Q: An arginine on one of the target's helices touches both helices of the starting binder. What are the two proteins?

A: The target is a DUF922 domain-containing protein from Flavobacteriaceae, possibly just one domain of it, and the design is an 89-residue minibinder. All structures and binding outcomes here are computed, not measured.

Target: MNLYIKTILLFVTISCSVYSQEKVIIWGTKILEPESFKASLNKYSKYDANSHLKIKSKFTFDRYFLHSKIVAEFNMSKSRVKGRPSEYLIKHEQIHFDITEYHARLFRKELSTYKFESFSKIRSTMRMLKRKYFKLSKKMHAEYDADTNHSINEEIQKEWNTKAKFLLEQVSDFSNPNVSLDLSYLK

Starting binder: EDPFLKAMDKYDDVEDAAEELIADTKEFLKVADFTIEAVFYGRITKEQFKEARKYLDELFEDLEKQSKELRELYKKFMDYLEEQFKKAQ

The two are predicted to dock like this:
């Protein structure tokens, strides 16, 4: 059997996983509920809830097209509550999830106009961008908790509820988790 | 803040870096295997081989960098865990 192997080797990418993520919630598919938090916090913990939030990305490559999917992900099995969480506490955690989505949208935005150096640098660049926006999200999560005194300051909580909504609206053009790029310029 | 949550966060960094290293290692193996088949059963030009070699070399260098980063994250995690263990003594 004879095969022609031109430059196609450089365009082969990872096949996407077909596994169901029963233990995760993708932002936009479901609002957080008390039942979303499957783990517990120690009774001596200063905090009543902790959300495990990540920006996840994966991509495939079809000839010169990069097809990526970037999501904000809530991990149910790693997210924790102390006892029975109030509706107010769950809404506070929902703003954390909204903050993660905001940064996922910023990642999609930068990616949508990104100029890659080479095909061999695509994987490391995607990793760098994910880490960049996850780090920025961590800074905003810390600011949010500091401002609200971890949900205790209800007046500031209302301000952050409004702010998170505004931030998401400012980047609503990037709410689609899929970003496709024509990379034919790399030839 | 909460030492348990901080330890778990540091471990999450280790886990994420390890998963990224695994994914890139699988890509390296896939492309290497495909390149071998091209050399022996395909019609590969000198230029195509040079591009395949460059890709594989650069990906391997990235694996080395990722391995170093993973070790640094592991050290940060373990140093913190040890600190908490000593406080519990």
């Amino acid at each position: 059997m004879n095969l022609y192997i031109k430059t196609i080797l450089l365009f082969v990418t990872i096949s996407c996983s077909v596994y169901s993520q029963e233990k995760v919630i993708i932002w936009g598919t479901k609002i957080l509920e008390p039942e979303s938090f499957k783990a517990s916090l120690n009774k001596y913990s200063k905090y009543d809830a902790n959300s495990h939030l990540k920006i996840k990305s994966k991509f495939t490559f079809d000839r010169y097209f990069l097809h990526s999917k970037i999501v904000a992900e809530f991990n149910m099995s790693k997210s924790r509550v102390k006892g029975r969480p109030s509706e107010y506490l769950i809404k506070h955690e929902q703003i954390h999830f909204d903050i993660t989505e905001y940064h996922a949208r910023l990642f999609r935005k930068e990616l949508s106009t990104y100029k890659f150096e080479s095909f061999s640098k695509i994987r490391s660049t995607m990793r760098m961008l994910k880490r960049k926006y996850f780090k920025l999200s961590k800074k905003m999560h810390a600011e949010y908790d500091a401002d609200t005194n971890h949900s205790i300051n209800e007046e500031i909580q209302k301000e952050w509820n409004t702010k998170a909504k505004f931030l998401l609206e400012q980047v609503s053009d990037f709410s689609n988790p899929n970003v496709s790029l024509d990379l034919s310029y790399l030839k | 803040e909460d030492p348990f949550l901080k330890a778990m966060d540091k471990y999450d960094d280790v886990e994420d870096a390890a998963e990224e290293l695994i994914a890139d290692t699988k890509e390296f193996l896939k492309v290497a295997d495909f390149t071998i088949e091209a050399v022996f059963y395909g019609r590969i030009t000198k230029e195509q081989f040079k591009e395949a070699r460059k890709y594989l070399d650069e990906l391997f260098e990235d694996l080395e960098k990722q391995s170093k980063e993973l070790r640094e994250l592991y050290k940060k995690f373990m140093d913190y865990l040890e600190e908490q263990f000593k406080k519990a003594q």

That arginine is the target's R127, in a positively charged patch with R123, K130 and R131. Every mutation is in the binder, and each variant is compared with the reference, the best design so far.

Q: What does D16Q/Q66K do? Binder D16 forms a salt bridge with target K54, and Q66 rests against R127.

A: The pair is predicted to be very harmful, and no reliable pose emerges. A lysine beside R127 may be repelled, though the mutations cannot be judged separately.

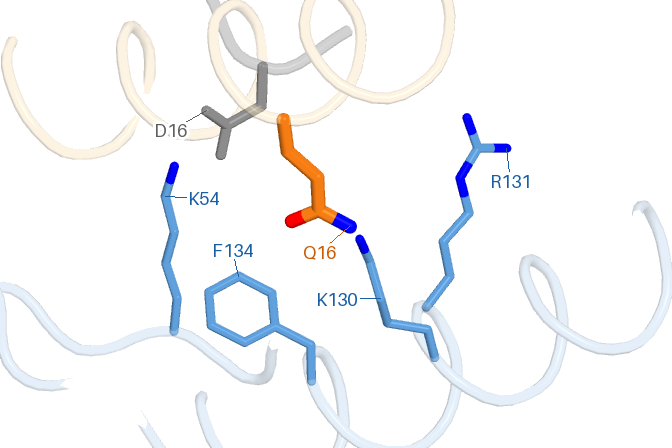
D16Q near target K54, K130, R131 and F134, with the old side chain gray, the new one orange and target residues blue. Dashes in these pictures mark polar contacts in a single prediction; the discussion ignores those that don't recur across predictions.

Q: And Q66T/E69L? Besides Q66 on R127, this involves E69, which pairs with target R131.

A: This variant is predicted to be harmful. T66 hydrogen-bonds to R127, but L69 only grazes R131. The binder shifts, bringing E58 against target K121 and breaking the salt bridge from D62 to R127. The lost charge pairs probably outweigh the gains.

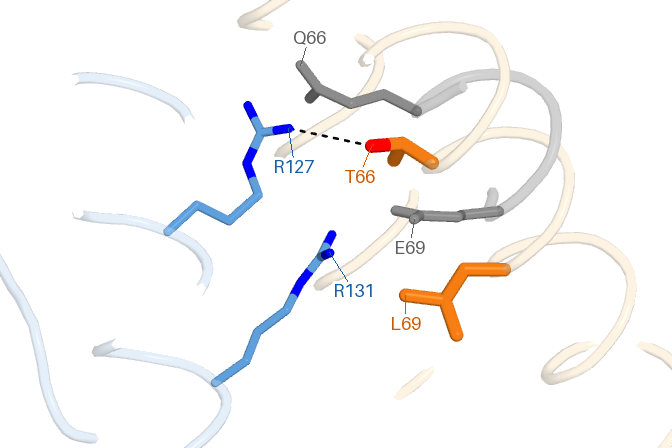
Q66T/E69L with target R127 and R131.

Q: In E1R/L5M, E1 starts out brushing target Y47, while L5 nestles against L41 and N50. How does it fare?

A: The prediction is that it is harmful. R1 brushes Y47 and N50, and M5 keeps N50 but loses L41. The pose moves, costing D2 its hydrogen bond to target S45 and D9 its salt bridge to K138. This end of the binder seems less well seated.

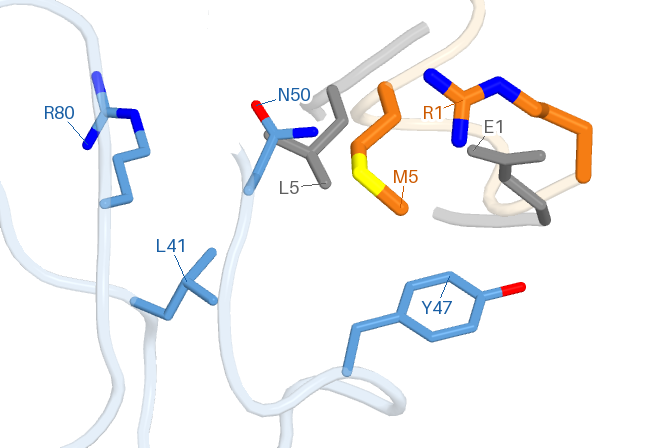
E1R/L5M with target L41, Y47, N50 and R80.

Q: What about K75N, where the lysine on helix 2 has no lasting contact with the target?

A: It is predicted to be harmless, with no real gain either. N75 also stays clear of the target, which likely explains the indifference.

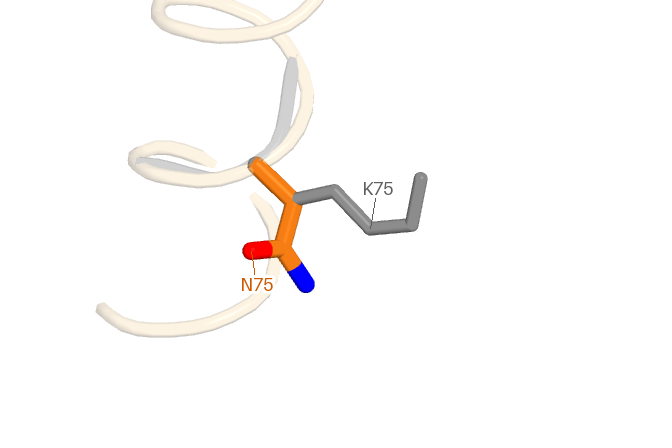
K75N, with the old binder laid onto the new pose and no target residue near enough to draw.

Q: E27Y/A38D changes a glutamate lying against target R123 and an alanine with no steady partner. What happens?

A: Together they are predicted to be harmless, leaving the design about level. The pose shifts, Y27 lies against R123 in turn, and D38 finds no partner. Position 27 apparently does not need a negative charge.

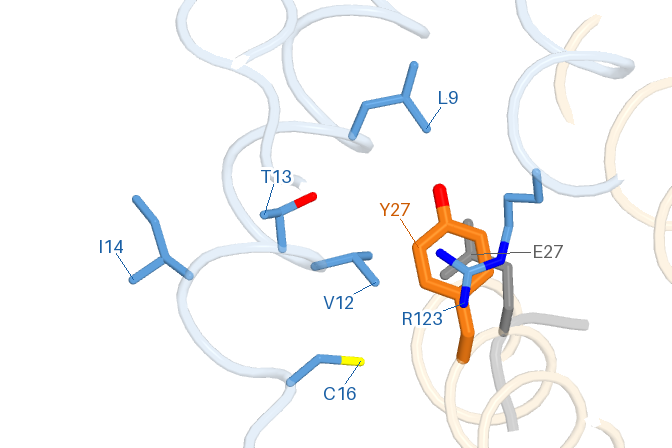
E27Y near target R123, V12, T13 and I14.

Q: How about F4Y/E69W? F4 leans on target R80, and E69 has its salt bridge to R131.

A: These are predicted to be harmful. In a shifted pose, Y4 hardly reaches R80, W69 lies against R131, and Q66 gains a hydrogen bond to R131. The looser contact at R80, the missing charge pair, or both could be responsible.

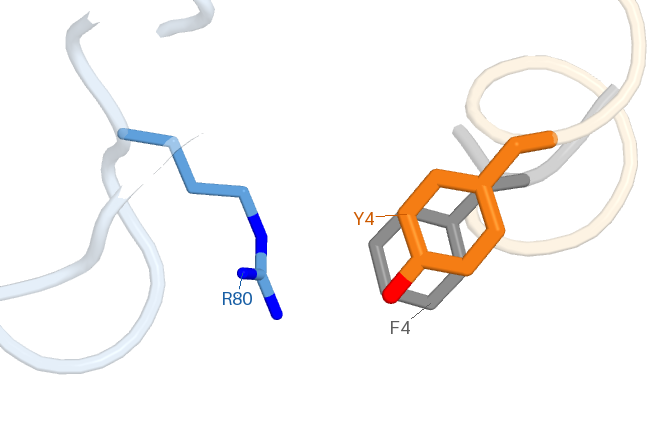
F4Y with target R80.

Q: D24 bridges target R123 and R127, and E58 touches and hydrogen-bonds to S120. What comes of D24N/E58D?

A: A harmful result is predicted. D58 keeps the S120 contacts, but N24 manages only a hydrogen bond to R123. The likelier cause is at position 24, where a neutral amide cannot offset the arginines' charge.

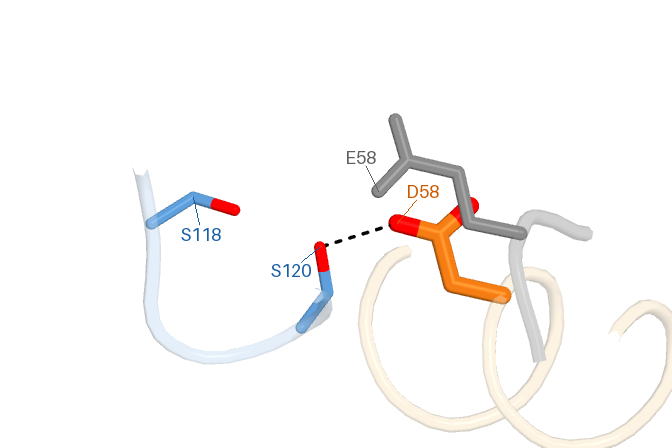
E58D with target S118 and S120.

Q: What of D16T/E20D? D16 pairs with target K54, while E20 lies along R127 and forms salt bridges with K130 and R131.

A: This is predicted to be helpful, and it becomes the reference. T16 hydrogen-bonds to K54, and D20 keeps the glutamate's partners as the pose adjusts. The shorter acid may seat the helix better, though either mutation could be responsible. A salt bridge at position 16 appears dispensable.

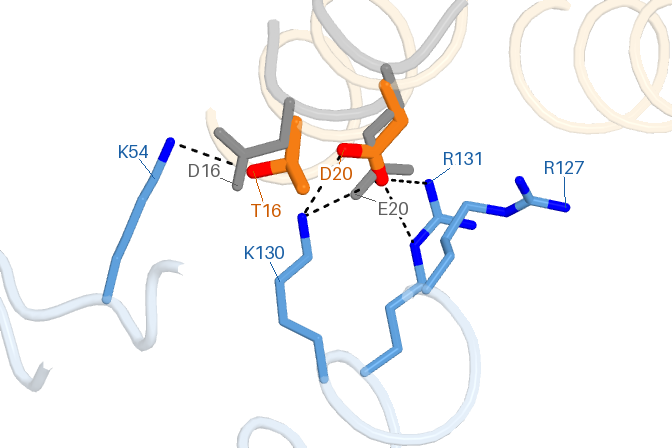
D16T/E20D with target K54, R127, K130 and R131.

Q: On that background, what does E27F/V31K do? E27 lies against target R123, and V31 has no regular contact.

A: The pair is predicted to be helpful and joins the reference. F27 lies against R123, while K31 has no steady partner. An aromatic ring can sit well against arginine, but tyrosine brought no gain in E27Y/A38D, so K31 or the new background may also matter.

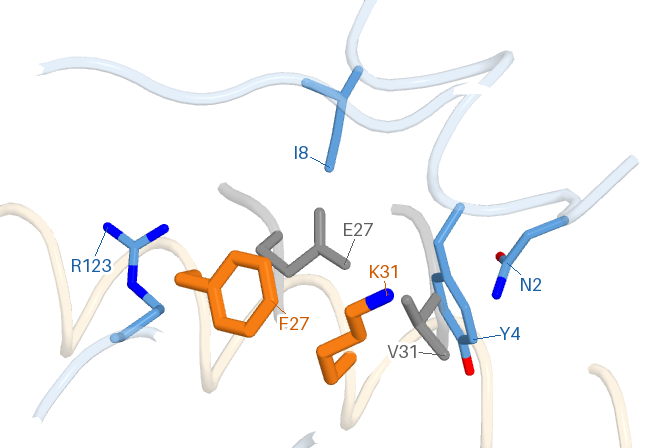
E27F/V31K with target N2, Y4, I8 and R123.

Q: Binder D2 hydrogen-bonds to target S45 and touches Y47, and D13 pairs with K138. How does D2N/D13S turn out?

A: It is predicted to be severely harmful. The binder's N2 keeps both contacts and E1 settles against Y47, but S13 loses K138. Removing two acids facing a positive surface may be the cost, although the contacts hardly explain its size.

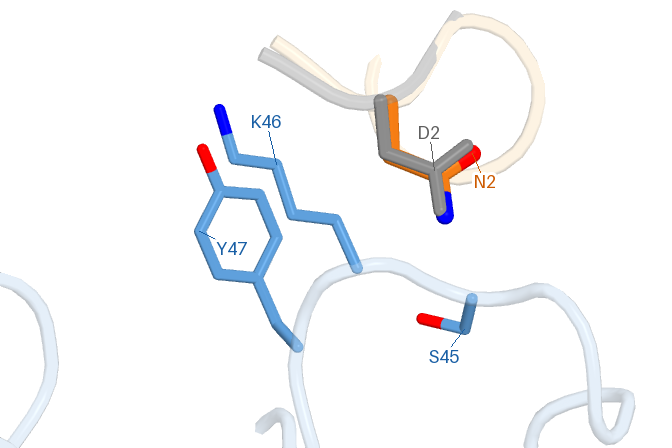
D2N with target S45, K46 and Y47.

Q: And D20K/F27Y, with D20 sitting among target R127, K130 and R131, and F27 against R123?

A: This one is predicted to be very harmful. There is no dependable pose from which to read contacts. Since tyrosine at 27 was tolerated earlier, the likely cause is K20, a positive charge amid positive charges.

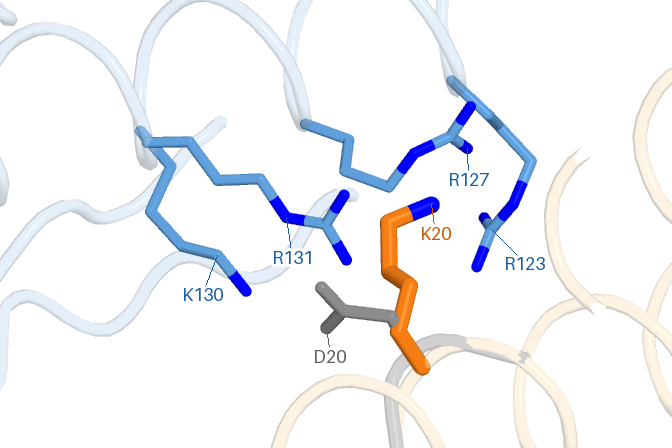
D20K with target R123, R127, K130 and R131, the variant laid onto the earlier design's pose.

Q: D24E/L59Y alters the acid bridging target R123 and R127, and a leucine touching S120. What is the outcome?

A: The prediction is strongly harmful. E24 keeps both salt bridges and rests on R123, and Y59 still touches S120, but binder Y55 loses target F119. A longer acid or a bulkier ring may crowd this corner, even with the charge pairs intact.

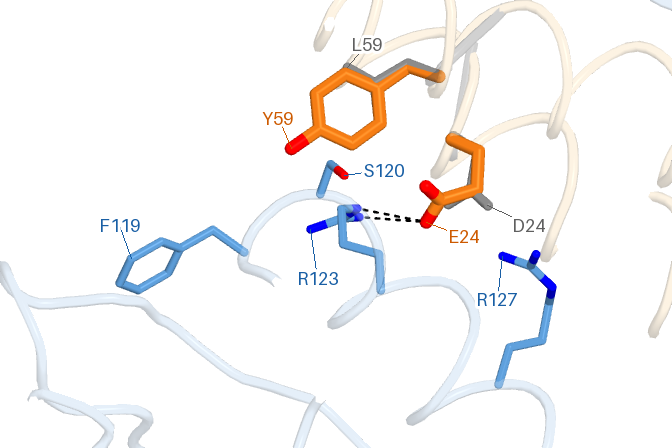
D24E/L59Y with target F119, S120, R123 and R127, the old binder laid onto the new pose.

Q: What does L5N do alone, given the leucine's contacts with target L41 and N50?

A: It is predicted to be harmful. N5 hydrogen-bonds to N50 but gives up L41. The binder moves, D2 loses its hydrogen bond to S45, and F4 leaves R80. A polar bond seems a poor substitute for leucine's nonpolar fit.

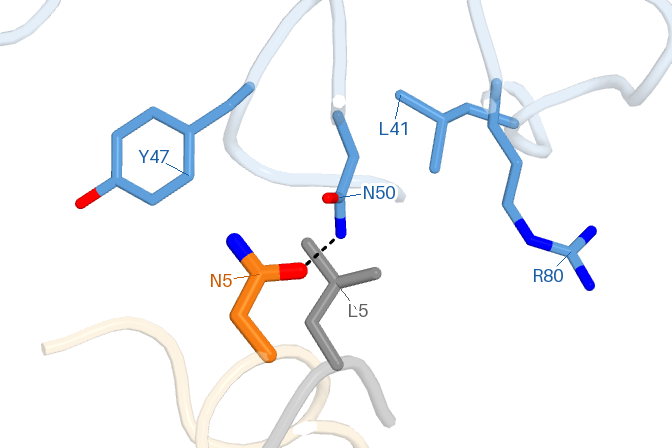
L5N with target L41, Y47, N50 and R80.

Q: And L5K, replacing the same leucine on L41 and N50?

A: Lysine is predicted to be harmful too. It scarcely reaches N50, and the bond from D2 to S45 goes again. Methionine, asparagine and lysine all lose L41, suggesting that leucine's branched, nonpolar shape holds this end in place.

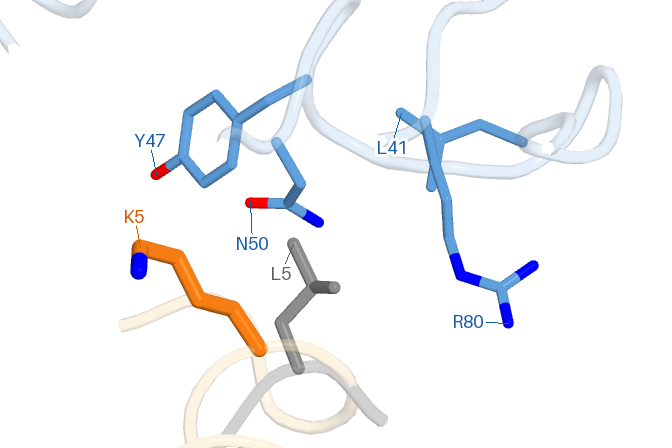
L5K with target L41, Y47, N50 and R80.

Q: In F27H/K31L, the phenylalanine rests on target R123 and the lysine has no steady contact. How does that compare?

A: The combination is predicted to be harmful. H27 still meets R123, and L31 has no lasting partner. A smaller, more polar ring may fit less well, or leucine may be unsuited to position 31; the contacts do not decide it.

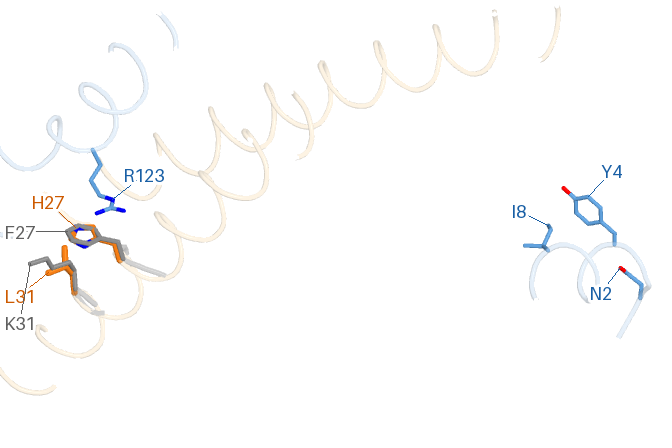
F27H/K31L with target N2, Y4, I8 and R123.

Q: What about F34E? That phenylalanine on helix 1 makes no sustained contact with the target.

A: The mutation is predicted to be helpful and is kept in the reference. E34 has no steady partner either, and the salt bridge from D13 to K138 disappears, so the contacts do not explain the gain. Extra negative charge may suit this positive target. That bridge alone also seems unlikely to account for the D2N/D13S result.

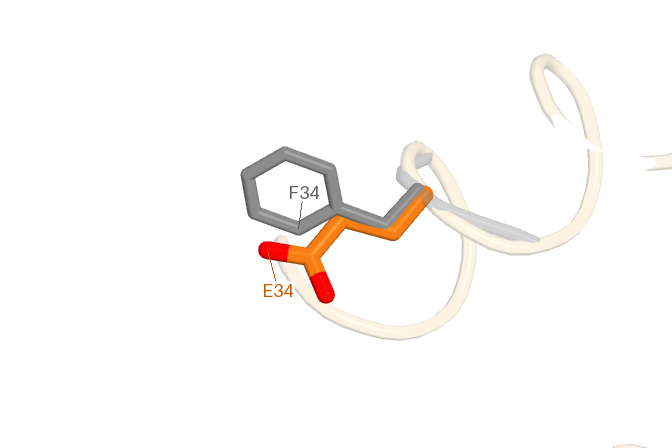
F34E, with the old binder laid onto the new pose and no target residue near enough to draw.

Q: E1 now hydrogen-bonds to target Y47, and E58 to S120. What follows from E1A/E58I?

A: Together they are predicted to be harmful. A1 only skims Y47, and I58 touches S120 without a hydrogen bond, though D13 regains K138. Losing those hydrogen bonds, or the acids' charge, is the probable cost.

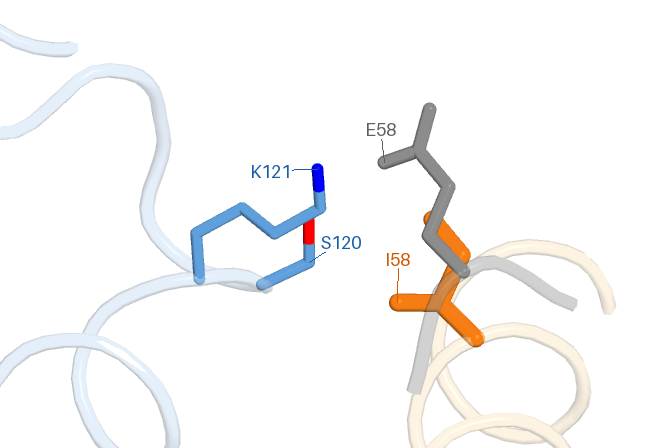
E58I with target S120 and K121.

Q: Which design is best overall?

A: The one carrying D16T/E20D/E27F/V31K/F34E. It is predicted to be far better than the start, with a confidently modelled interface in which F27 touches target F61 as well as R123.

Final binder: EDPFLKAMDKYDDVETAAEDLIADTKFFLKKADETIEAVFYGRITKEQFKEARKYLDELFEDLEKQSKELRELYKKFMDYLEEQFKKAQ

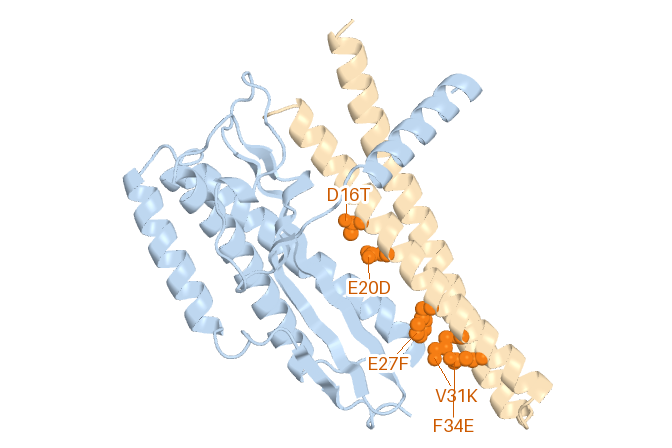
The final complex, with the target pale blue, the binder pale orange and side chains that differ from the start as orange spheres.

Q: What does this target want from a binder?

A: The predictions favor acids facing its positive patch: binder D20 at K130 and R131, D24 at R123 and R127, D62 at R127, and E69 at R131. Aspartate is the best-supported choice at 20 and 24. Elsewhere, D9 pairs with K138 and E15 with K78, while neutral T16 is enough for K54.

They also favor leucine at binder position 5 against L41 and N50, phenylalanines at 4 and 27 against R80 and R123, and Y55 against F119. Hydrogen bonds from E1, D2 and E58 reach target Y47, S45 and S120.

They argue against lysine at 20 or 66, removing interface acids other than those at 16 and 27, extra bulk at 24 or 59, and replacing L5. Only the last rests on single mutations; the other cautions are inferred from pairs.